Engineer: Let's start with the surface the binder covers on our target, a response regulator transcription factor from the Terrabacteria group. What we have may be only one domain of it.
Target sequence: MMPQVFPELTDREREILNLIAQGYNNSDIAHRLVLSLKTVANHVSNIFSKLQVADRAQAIIRAREAGLGKE
The binder is a nanobody, numbered straight along its chain.
Starting nanobody: QVQLVESGGGLVQAGGSLRLSCAVSGRDFSIFLMGWFRQAPGKEREFVAGIFWDDGITYVADSAKGRFTISRDNAKNSVYLQMDSLKPEDTALYYCAALVRPRSAASRYGNLDLYWGQGTQVTVSS

Modelled complex:
Amino acid sequence: MMPQVFPELTDREREILNLIAQGYNNSDIAHRLVLSLKTVANHVSNIFSKLQVADRAQAIIRAREAGLGKE
Amino acid sequence: QVQLVESGGGLVQAGGSLRLSCAVSGRDFSIFLMGWFRQAPGKEREFVAGIFWDDGITYVADSAKGRFTISRDNAKNSVYLQMDSLKPEDTALYYCAALVRPRSAASRYGNLDLYWGQGTQVTVSS
Repeated sequence: MMPQVFPELTDREREILNLIAQGYNNSDIAHRLVLSLKTVANHVSNIFSKLQVADRAQAIIRAREAGLGKE
Repeated sequence: QVQLVESGGGLVQAGGSLRLSCAVSGRDFSIFLMGWFRQAPGKEREFVAGIFWDDGITYVADSAKGRFTISRDNAKNSVYLQMDSLKPEDTALYYCAALVRPRSAASRYGNLDLYWGQGTQVTVSS
């Protein structure tokens, strides 16, 4: 039984963080999810705020440590 | 198997400097991202600094900005943390982390394996 990591995230935010943990940049996320770059950037900003991280390197490592980023 | 070998910790007086090193050993991988974390007694582990391997872009936590610098040596698969103007509150066990991809991976996305070092103690006395 695995508790849900980062329960403060929405389903969309979790989807995006999962791609961040796989090494996707915002442009690649936008293309994959068929979203505008601006929309992705807004989601990423909200994710970082909710995770209390200042940058992408922190976010990637925290997400991978929690088990996100698996195909 | 990938292994991380840390060195450079020790005891230093406040205001002093230390340089931490971390080398990735093993075969058939590429490095995506390396970084340093630290954990003081009774506190949660916190991010200190990170560096993306392909472009060398770095990130440093606010608590360490202006004092710590992360750098890399691609030829040695090594990352360094130069720690200047050390304070007693910098005392912690410092961990190296590496995200690596197997050389056999077909995509530049996913397949990132996270490895941790065993940690090197940094103690800053007043």
What does that surface look like?

Analyst: Its center is nonpolar: the target's Ala57, Ile60 and Ile61, on a helix. Arg64 and Glu65 continue that helix, and Asp55 sits in the loop before it. To one side lie Gln22, Gly23, Tyr24 and Asp28; to the other, the chain's end, Gly69 to Glu71. The nanobody's Leu33, Phe52 and Leu99 cover the center, while its Arg45 and Arg108 form salt bridges with Glu65 and Asp28. These structures, and every change in binding we discuss, are a model's computed predictions; none of it has been measured.

Engineer: The first mutation is L99F, in CDR3. What does Leu99 do, and does a larger aromatic side chain serve there?

Analyst: Leu99 packs against the target's Ile60 and Arg64. With Phe99 the nanobody is a far poorer predicted binder, so the starting design stays the best design so far. The model finds no placement it trusts, so there are no new contacts to read. A likely reason is that the bulkier ring fits poorly where leucine sat.

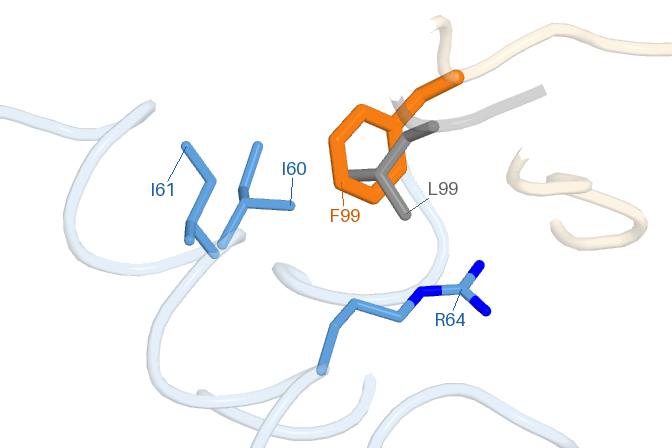
Close-up of L99F, with the old side chain in gray, the new one in orange and the target's Ile60, Ile61 and Arg64 in blue. These views use one predicted model apiece and draw its polar contacts as dashes; the text follows the consensus of the predictions, so the two can differ.

Engineer: Now L114R, also in CDR3. That puts a positive charge where there was a nonpolar side chain.

Analyst: Leu114 lies against the target's Arg64 and Glu65, so the new charge would have one like and one opposite neighbor. The variant is a far poorer predicted binder and is not carried forward. Again the predicted pose is too uncertain to interpret. Repulsion from Arg64 may contribute, along with the loss of leucine's nonpolar surface.

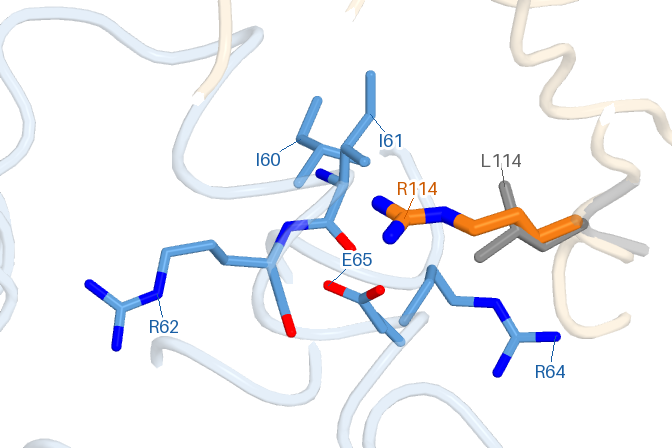
Close-up of L114R, laid onto the earlier design's pose, with the target's Ile60, Ile61, Arg62, Arg64 and Glu65.

Engineer: Next is a pair, L99Y+Y109F. One adds a hydroxyl and a ring, and the other removes a hydroxyl.

Analyst: Leu99 has the contacts already described. Tyr109 packs on the target's Gly23, Tyr24 and Asp28, and also hydrogen-bonds to Asp28. Together the mutations make a far poorer predicted binder, and the starting design remains the reference. No reliable pose emerges. Phenylalanine cannot make tyrosine's hydroxyl hydrogen bond, which may hurt, but this trial cannot divide the blame.

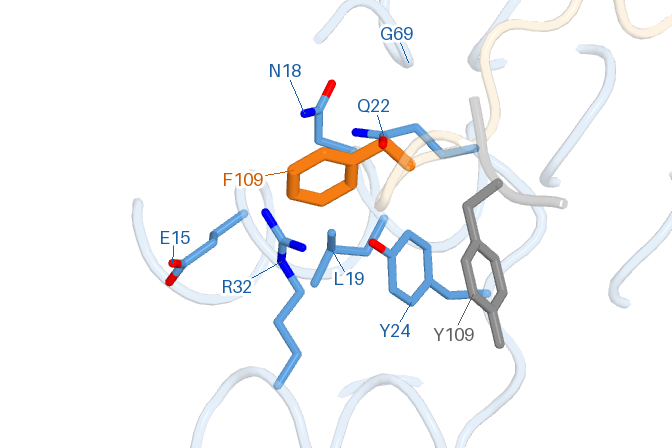
Close-up of Y109F, laid onto the earlier design's pose, with the target's Glu15, Asn18, Leu19, Gln22, Tyr24, Arg32 and Gly69.

Engineer: Then L99Y alone should help separate them. Tyr109 stays, and only the leucine against Ile60 and Arg64 changes.

Analyst: On its own, L99Y is still a far poorer predicted binder, so the best design so far keeps Leu99. The model offers no dependable contacts for Tyr99. The tyrosine is therefore damaging by itself in this design, probably because of its size, as with phenylalanine. What Y109F adds to the pair remains unknown.

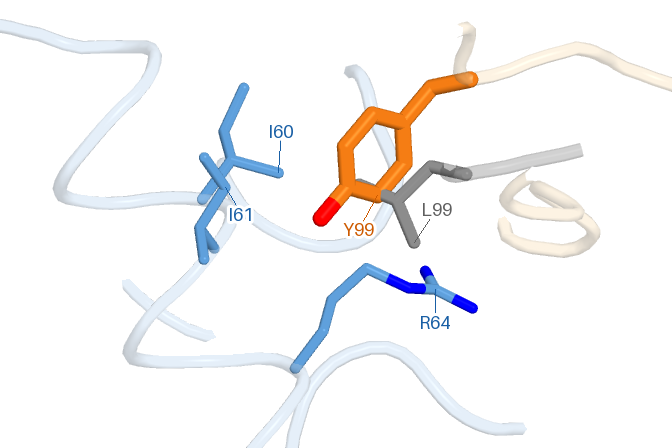
Close-up of L99Y, with the target's Ile60, Ile61 and Arg64.

Engineer: Another pair: Y59K+R108H, in CDR2 and CDR3. What do the original residues hold?

Analyst: Tyr59 packs on the target's Asp55 and Ala57, and Arg108 forms the salt bridge with Asp28. The double mutant is a poorer predicted binder, though not drastically so, and it is set aside. Its contacts are not predicted with confidence. Histidine is a weaker partner for Asp28 because it carries much less positive charge near neutral pH. That could matter, but the two mutations are not separated.

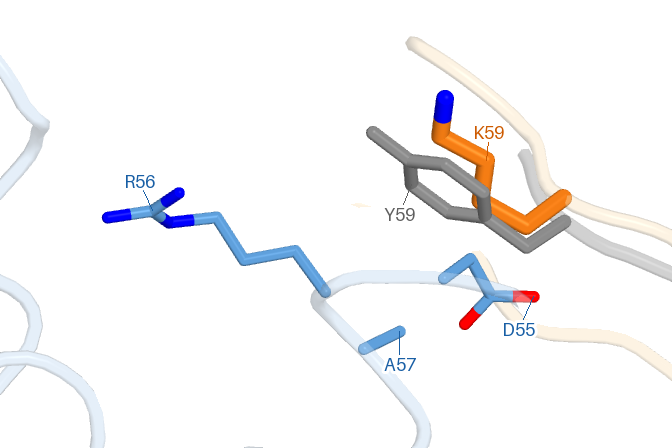
Close-up of Y59K, with the target's Asp55, Arg56 and Ala57.

Engineer: What about N111T in CDR3? It swaps one small polar residue for another.

Analyst: Asn111 has no steady contact with the target. Thr111 gives a far better predicted binder, and N111T enters the best design so far. Its side chain now hydrogen-bonds to the backbone of the target's Glu71, near the chain's end. That new bond probably helps, although asparagine can also hydrogen-bond, so polarity alone does not explain the preference.

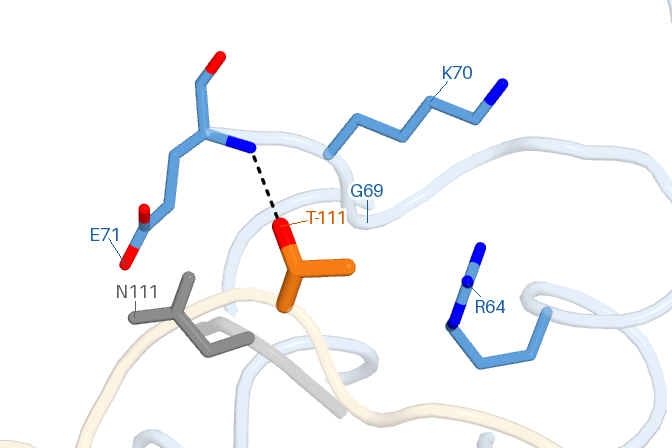
Close-up of N111T, with the target's Arg64, Gly69, Lys70 and Glu71.

Engineer: With Thr111 in place, try L99T. This residue is smaller than leucine, so bulk is not the concern.

Analyst: In the best design so far, Leu99 packs on the target's Ile60, Ile61 and Arg64. L99T is a far poorer predicted binder, and Leu99 stays. Thr99 keeps only a marginal contact with Ile61, and the backbone hydrogen bond between the nanobody's Gly110 and the target's Gln22 disappears. The likely cost is lost nonpolar contact.

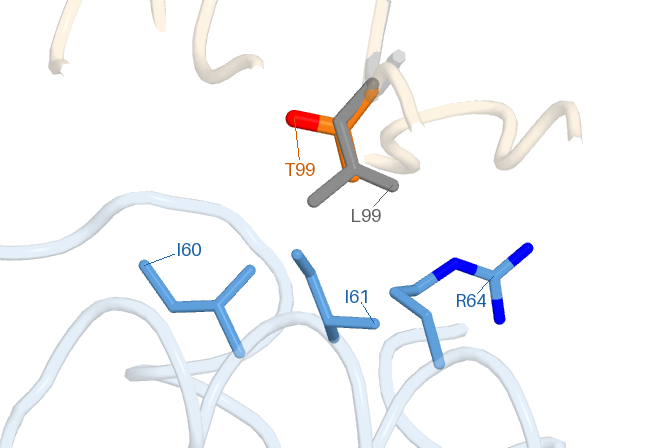
Close-up of L99T, with the target's Ile60, Ile61 and Arg64.

Engineer: L99I+G110R keeps position 99 nonpolar but gives Gly110 a long, charged side chain. How does that do?

Analyst: Leu99 has the three contacts just listed, and Gly110 pairs with Gln22 backbone to backbone. The combination is a far poorer predicted binder and goes no further. Ile99 still packs on Ile60 and Ile61, but not on Arg64. Arg110 packs on the target's Tyr24, while Gly110's hydrogen bond is gone and Tyr109 loses its contacts with Gly23 and Tyr24 and its hydrogen bond to Asp28. The bulk of Arg110 may displace Tyr109, though the isoleucine's share is unresolved.

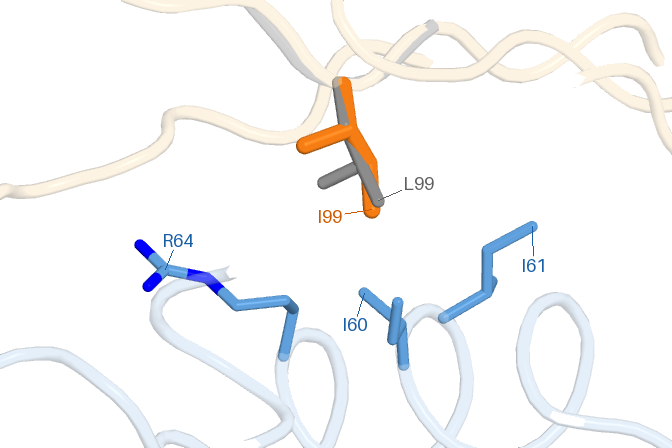
Close-up of L99I, with the target's Ile60, Ile61 and Arg64.

Engineer: R108H returns, this time with L112I. What is Leu112's role?

Analyst: Its side chain packs on the target's Gln22, and its backbone hydrogen-bonds to Arg64. Arg108 still has its salt bridge with Asp28. The pair is a far poorer predicted binder, so both original residues are kept. The predicted arrangement is not trustworthy enough to give contacts. Weakened charge pairing at Asp28 is one plausible factor, but neither mutation can be singled out.

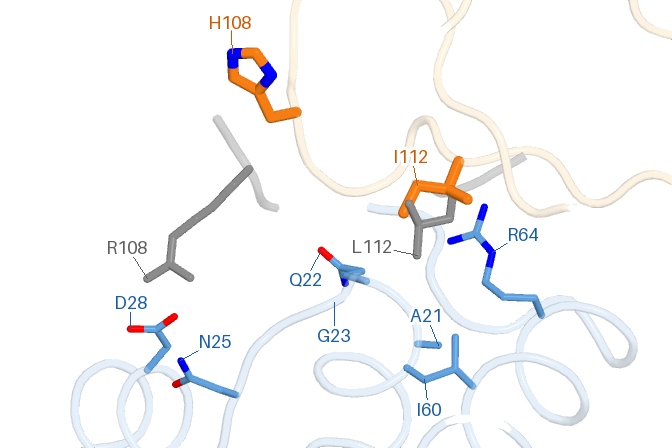
Close-up of L112I+R108H, with the target's Ala21, Gln22, Gly23, Asn25, Asp28, Ile60 and Arg64.

Engineer: Now Y59Q+L99T. We have seen the threonine alone in this same design. Does a glutamine at 59 change the picture?

Analyst: Tyr59 starts out packed on Asp55 and Ala57, and Leu99 on Ile60, Ile61 and Arg64. The pair is a better predicted binder, and both mutations are carried forward. Gln59 still packs on Asp55, and its side chain gains hydrogen bonds to the backbone of the target's Arg56 and Ala57. The nanobody's Phe47 also picks up Asp55 and Ala57, while Phe32 gives up Ile60. Thr99 again only grazes Ile61. Since L99T alone is far poorer, Y59Q probably supplies the gain through its new hydrogen bonds, but Y59Q has not been tested without Thr99.

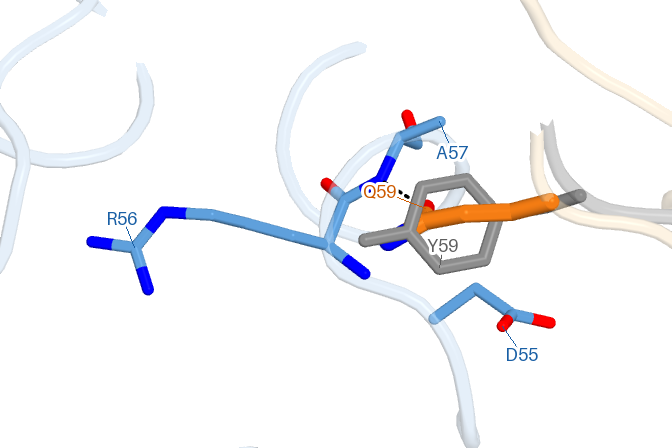
Close-up of Y59Q, with the target's Asp55, Arg56 and Ala57.

Engineer: Y109N+L114N replaces two CDR3 side chains with asparagine. What is at stake?

Analyst: Tyr109 has its packing on Gly23, Tyr24 and Asp28 plus the hydrogen bond to Asp28. Leu114 now packs on Ile61, Arg64 and Glu65. The double mutant is a far poorer predicted binder, and the best design so far stands. No pose can be relied on. Asparagine offers less nonpolar surface than either original residue, a likely problem, but the effects cannot be split.

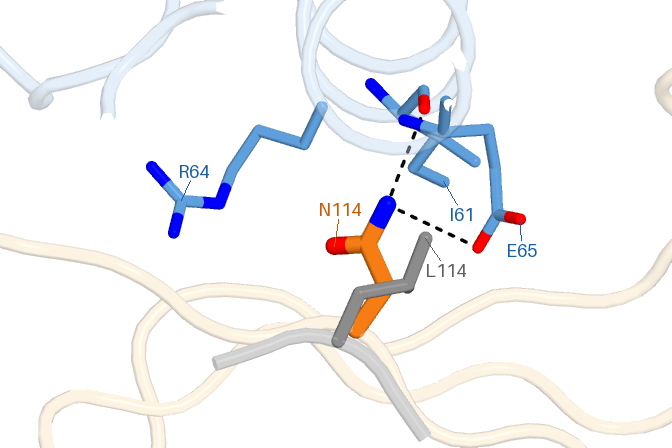
Close-up of L114N, with the target's Ile61, Arg64 and Glu65.

Engineer: F52M, in CDR2, keeps the side chain nonpolar but removes the ring. Is that enough?

Analyst: Phe52 packs on the target's Arg56, Ala57 and Ile60. Met52 makes a far poorer predicted binder, so the phenylalanine remains. The model cannot place the variant with confidence. Being nonpolar seems insufficient here; the rigid aromatic ring probably matters too.

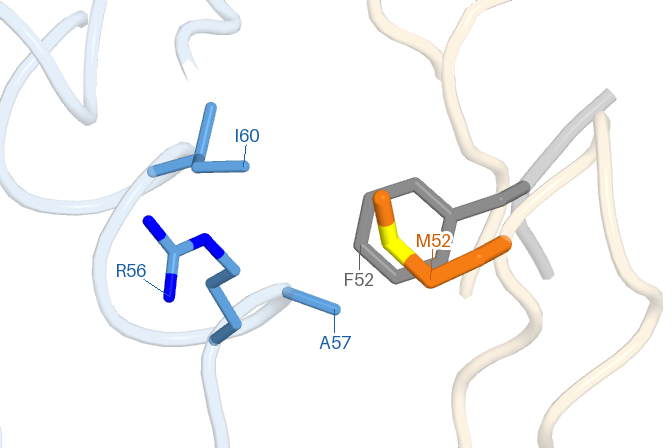
Close-up of F52M, with the target's Arg56, Ala57 and Ile60.

Engineer: Go the other way at Leu112, then: L112F adds a ring.

Analyst: Leu112 packs on Gln22 and has its backbone hydrogen bond to Arg64. L112F is a poorer predicted binder and is dropped. Yet Phe112 keeps both contacts, and Phe32 even regains Ile60. What goes missing is a hydrogen bond from the nanobody's Arg101 to the backbone of Gln22. The larger ring may disturb that neighbor.

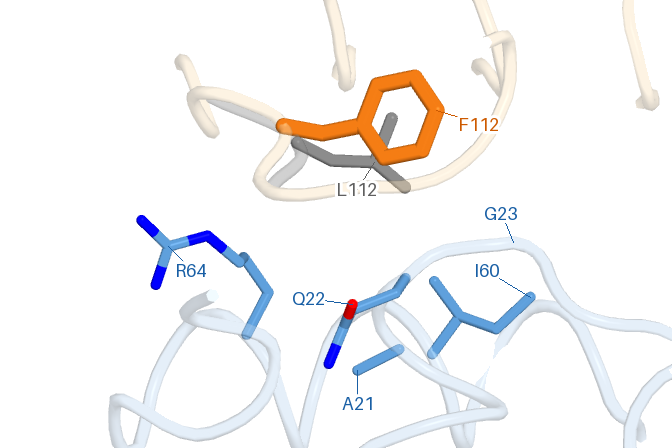
Close-up of L112F, with the target's Ala21, Gln22, Gly23, Ile60 and Arg64.

Engineer: Y109P tests Tyr109 by itself. What does proline leave of the contacts with Gly23, Tyr24 and Asp28?

Analyst: It yields a poorer predicted binder, so Tyr109 stays. Pro109 touches only Tyr24. The hydrogen bond to Asp28 is lost, as is the neighboring Arg108 salt bridge with that same aspartate. Proline has neither a ring like tyrosine's nor a hydroxyl, which fits the loss.

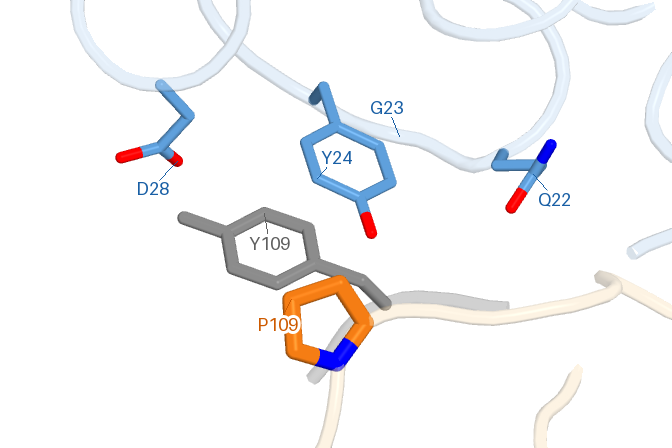
Close-up of Y109P, with the target's Gln22, Gly23, Tyr24 and Asp28.

Engineer: I57T is in CDR2. Does Ile57 touch the target at all?

Analyst: Not steadily. Even so, I57T is a better predicted binder, and Thr57 joins the best design so far. The new residue has no steady contact either, so the interface contacts do not explain the gain.

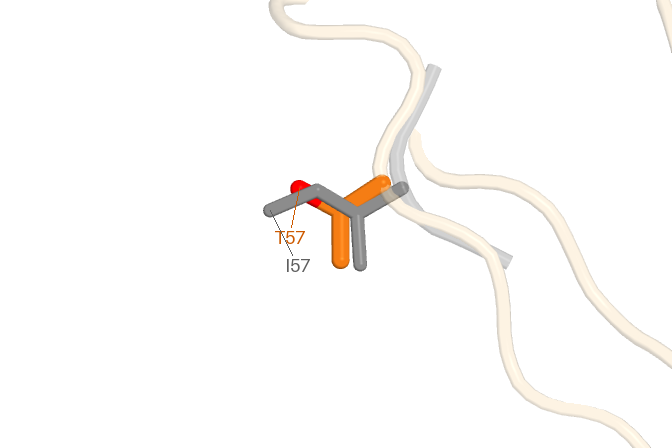
Close-up of I57T, where no target residue is close enough to be drawn.

Engineer: And F32I, in CDR1? Phe32 now packs only on Gly23, so there seems to be less to lose.

Analyst: The variant is nevertheless a far poorer predicted binder, and Phe32 is retained. There is no credible pose from which to read new contacts. Isoleucine is nonpolar but lacks the flat aromatic face, which may be what this position needs.

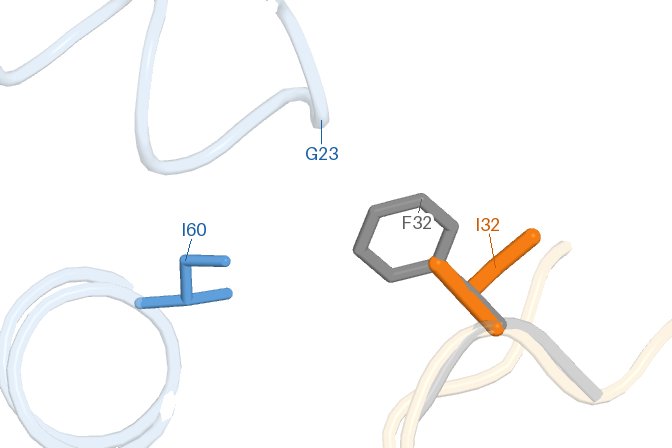
Close-up of F32I, laid onto the earlier design's pose, with the target's Gly23 and Ile60.

Engineer: G110E revisits the glycine that pairs with Gln22 through the backbone. What happens with an acidic side chain?

Analyst: It gives a poorer predicted binder, so Gly110 remains. Glu110 makes only a faint contact with Gln22, without the backbone hydrogen bond, and Leu112 stops packing on Arg64. A side chain of this size probably interferes with the close backbone approach that glycine allows.

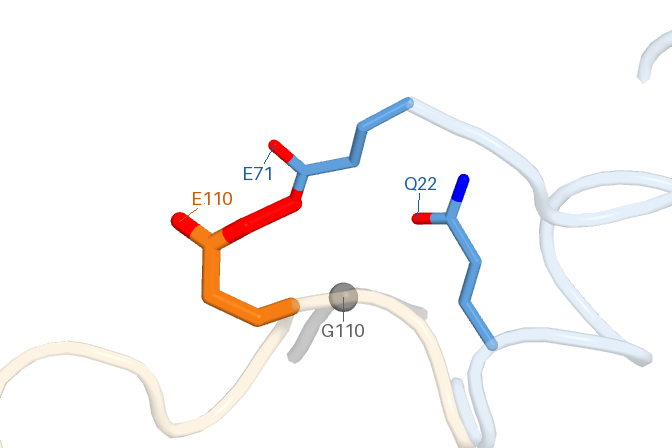
Close-up of G110E, with the target's Gln22 and Glu71.

Engineer: Then L112E. Leu112 packs on Gln22 and Arg64, with its backbone bonded to Arg64. Could a negative charge beside that arginine pay off?

Analyst: The prediction says no: this is a far poorer predicted binder, and Leu112 is kept. Glu112 retains the backbone hydrogen bond to Arg64 but loses the side-chain packing. Arg101's and Gly110's hydrogen bonds with Gln22 also vanish, as does Tyr109's packing on Asp28. The charge evidently does not make up for the lost nonpolar contact.

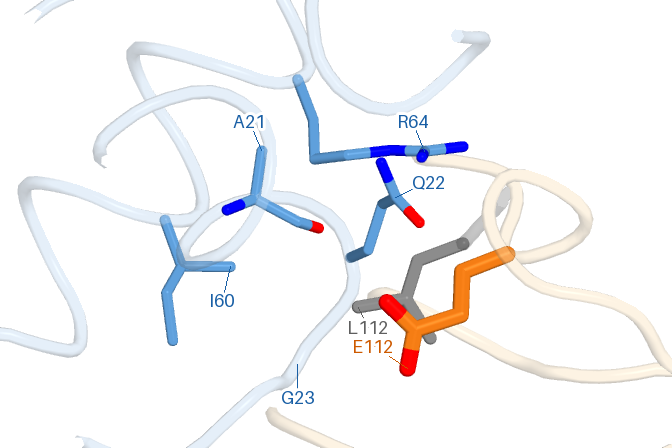
Close-up of L112E, with the target's Ala21, Gln22, Gly23, Ile60 and Arg64.

Engineer: Which design is the overall best, then?

Analyst: The one carrying N111T, Y59Q, L99T and I57T. It is a far better predicted binder than the starting nanobody, and its interface is predicted with confidence. Thr111 now hydrogen-bonds to the backbone of both Gly69 and Glu71.
Final nanobody: QVQLVESGGGLVQAGGSLRLSCAVSGRDFSIFLMGWFRQAPGKEREFVAGIFWDDGTTQVADSAKGRFTISRDNAKNSVYLQMDSLKPEDTALYYCAATVRPRSAASRYGTLDLYWGQGTQVTVSS

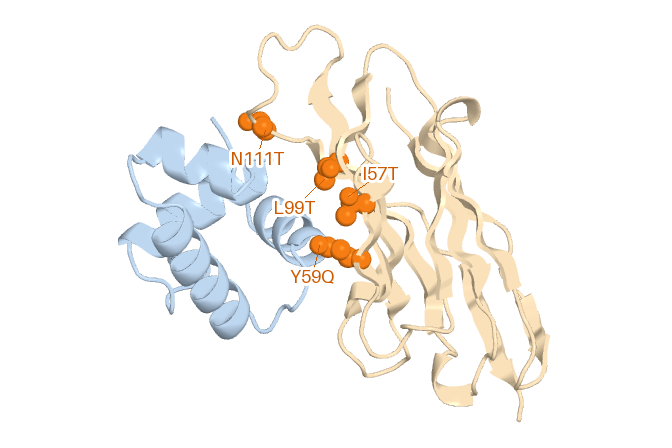
The whole final complex, with the target in pale blue, the binder in pale orange and the side chains that differ from the start as orange spheres.

Engineer: So what does this target want from a binder?

Analyst: The predictions favor aromatic side chains at 32 and 52, around the target's Gly23 and its Arg56, Ala57 and Ile60; isoleucine and methionine do not substitute. At 109, they favor tyrosine, which both packs and hydrogen-bonds by Asp28. Position 110 does best as glycine, leaving the backbone free to pair with Gln22.

Leucine is favored at 112, since phenylalanine and glutamate each do worse. A nonpolar residue also looks right at 114, against Ile61, Arg64 and Glu65: arginine fails there alone, and asparagine fails only as part of a pair.

Small or medium polar side chains that reach the target's backbone are worth seeking: Thr111 at the chain's end and, with less certainty, Gln59 beside Arg56 and Ala57. Position 99 depends on context. Phenylalanine and tyrosine are poor in the starting design, and threonine is acceptable only alongside Gln59. Arg108 is best left alone, although its replacement was never tested singly and its salt bridge is not among the final design's steady contacts.

Above all, avoid bulk at 110, charge at 112 or 114, and the loss of the rings at 32, 52 and 109. The benefit of Thr57 is a reminder that contacts do not account for everything.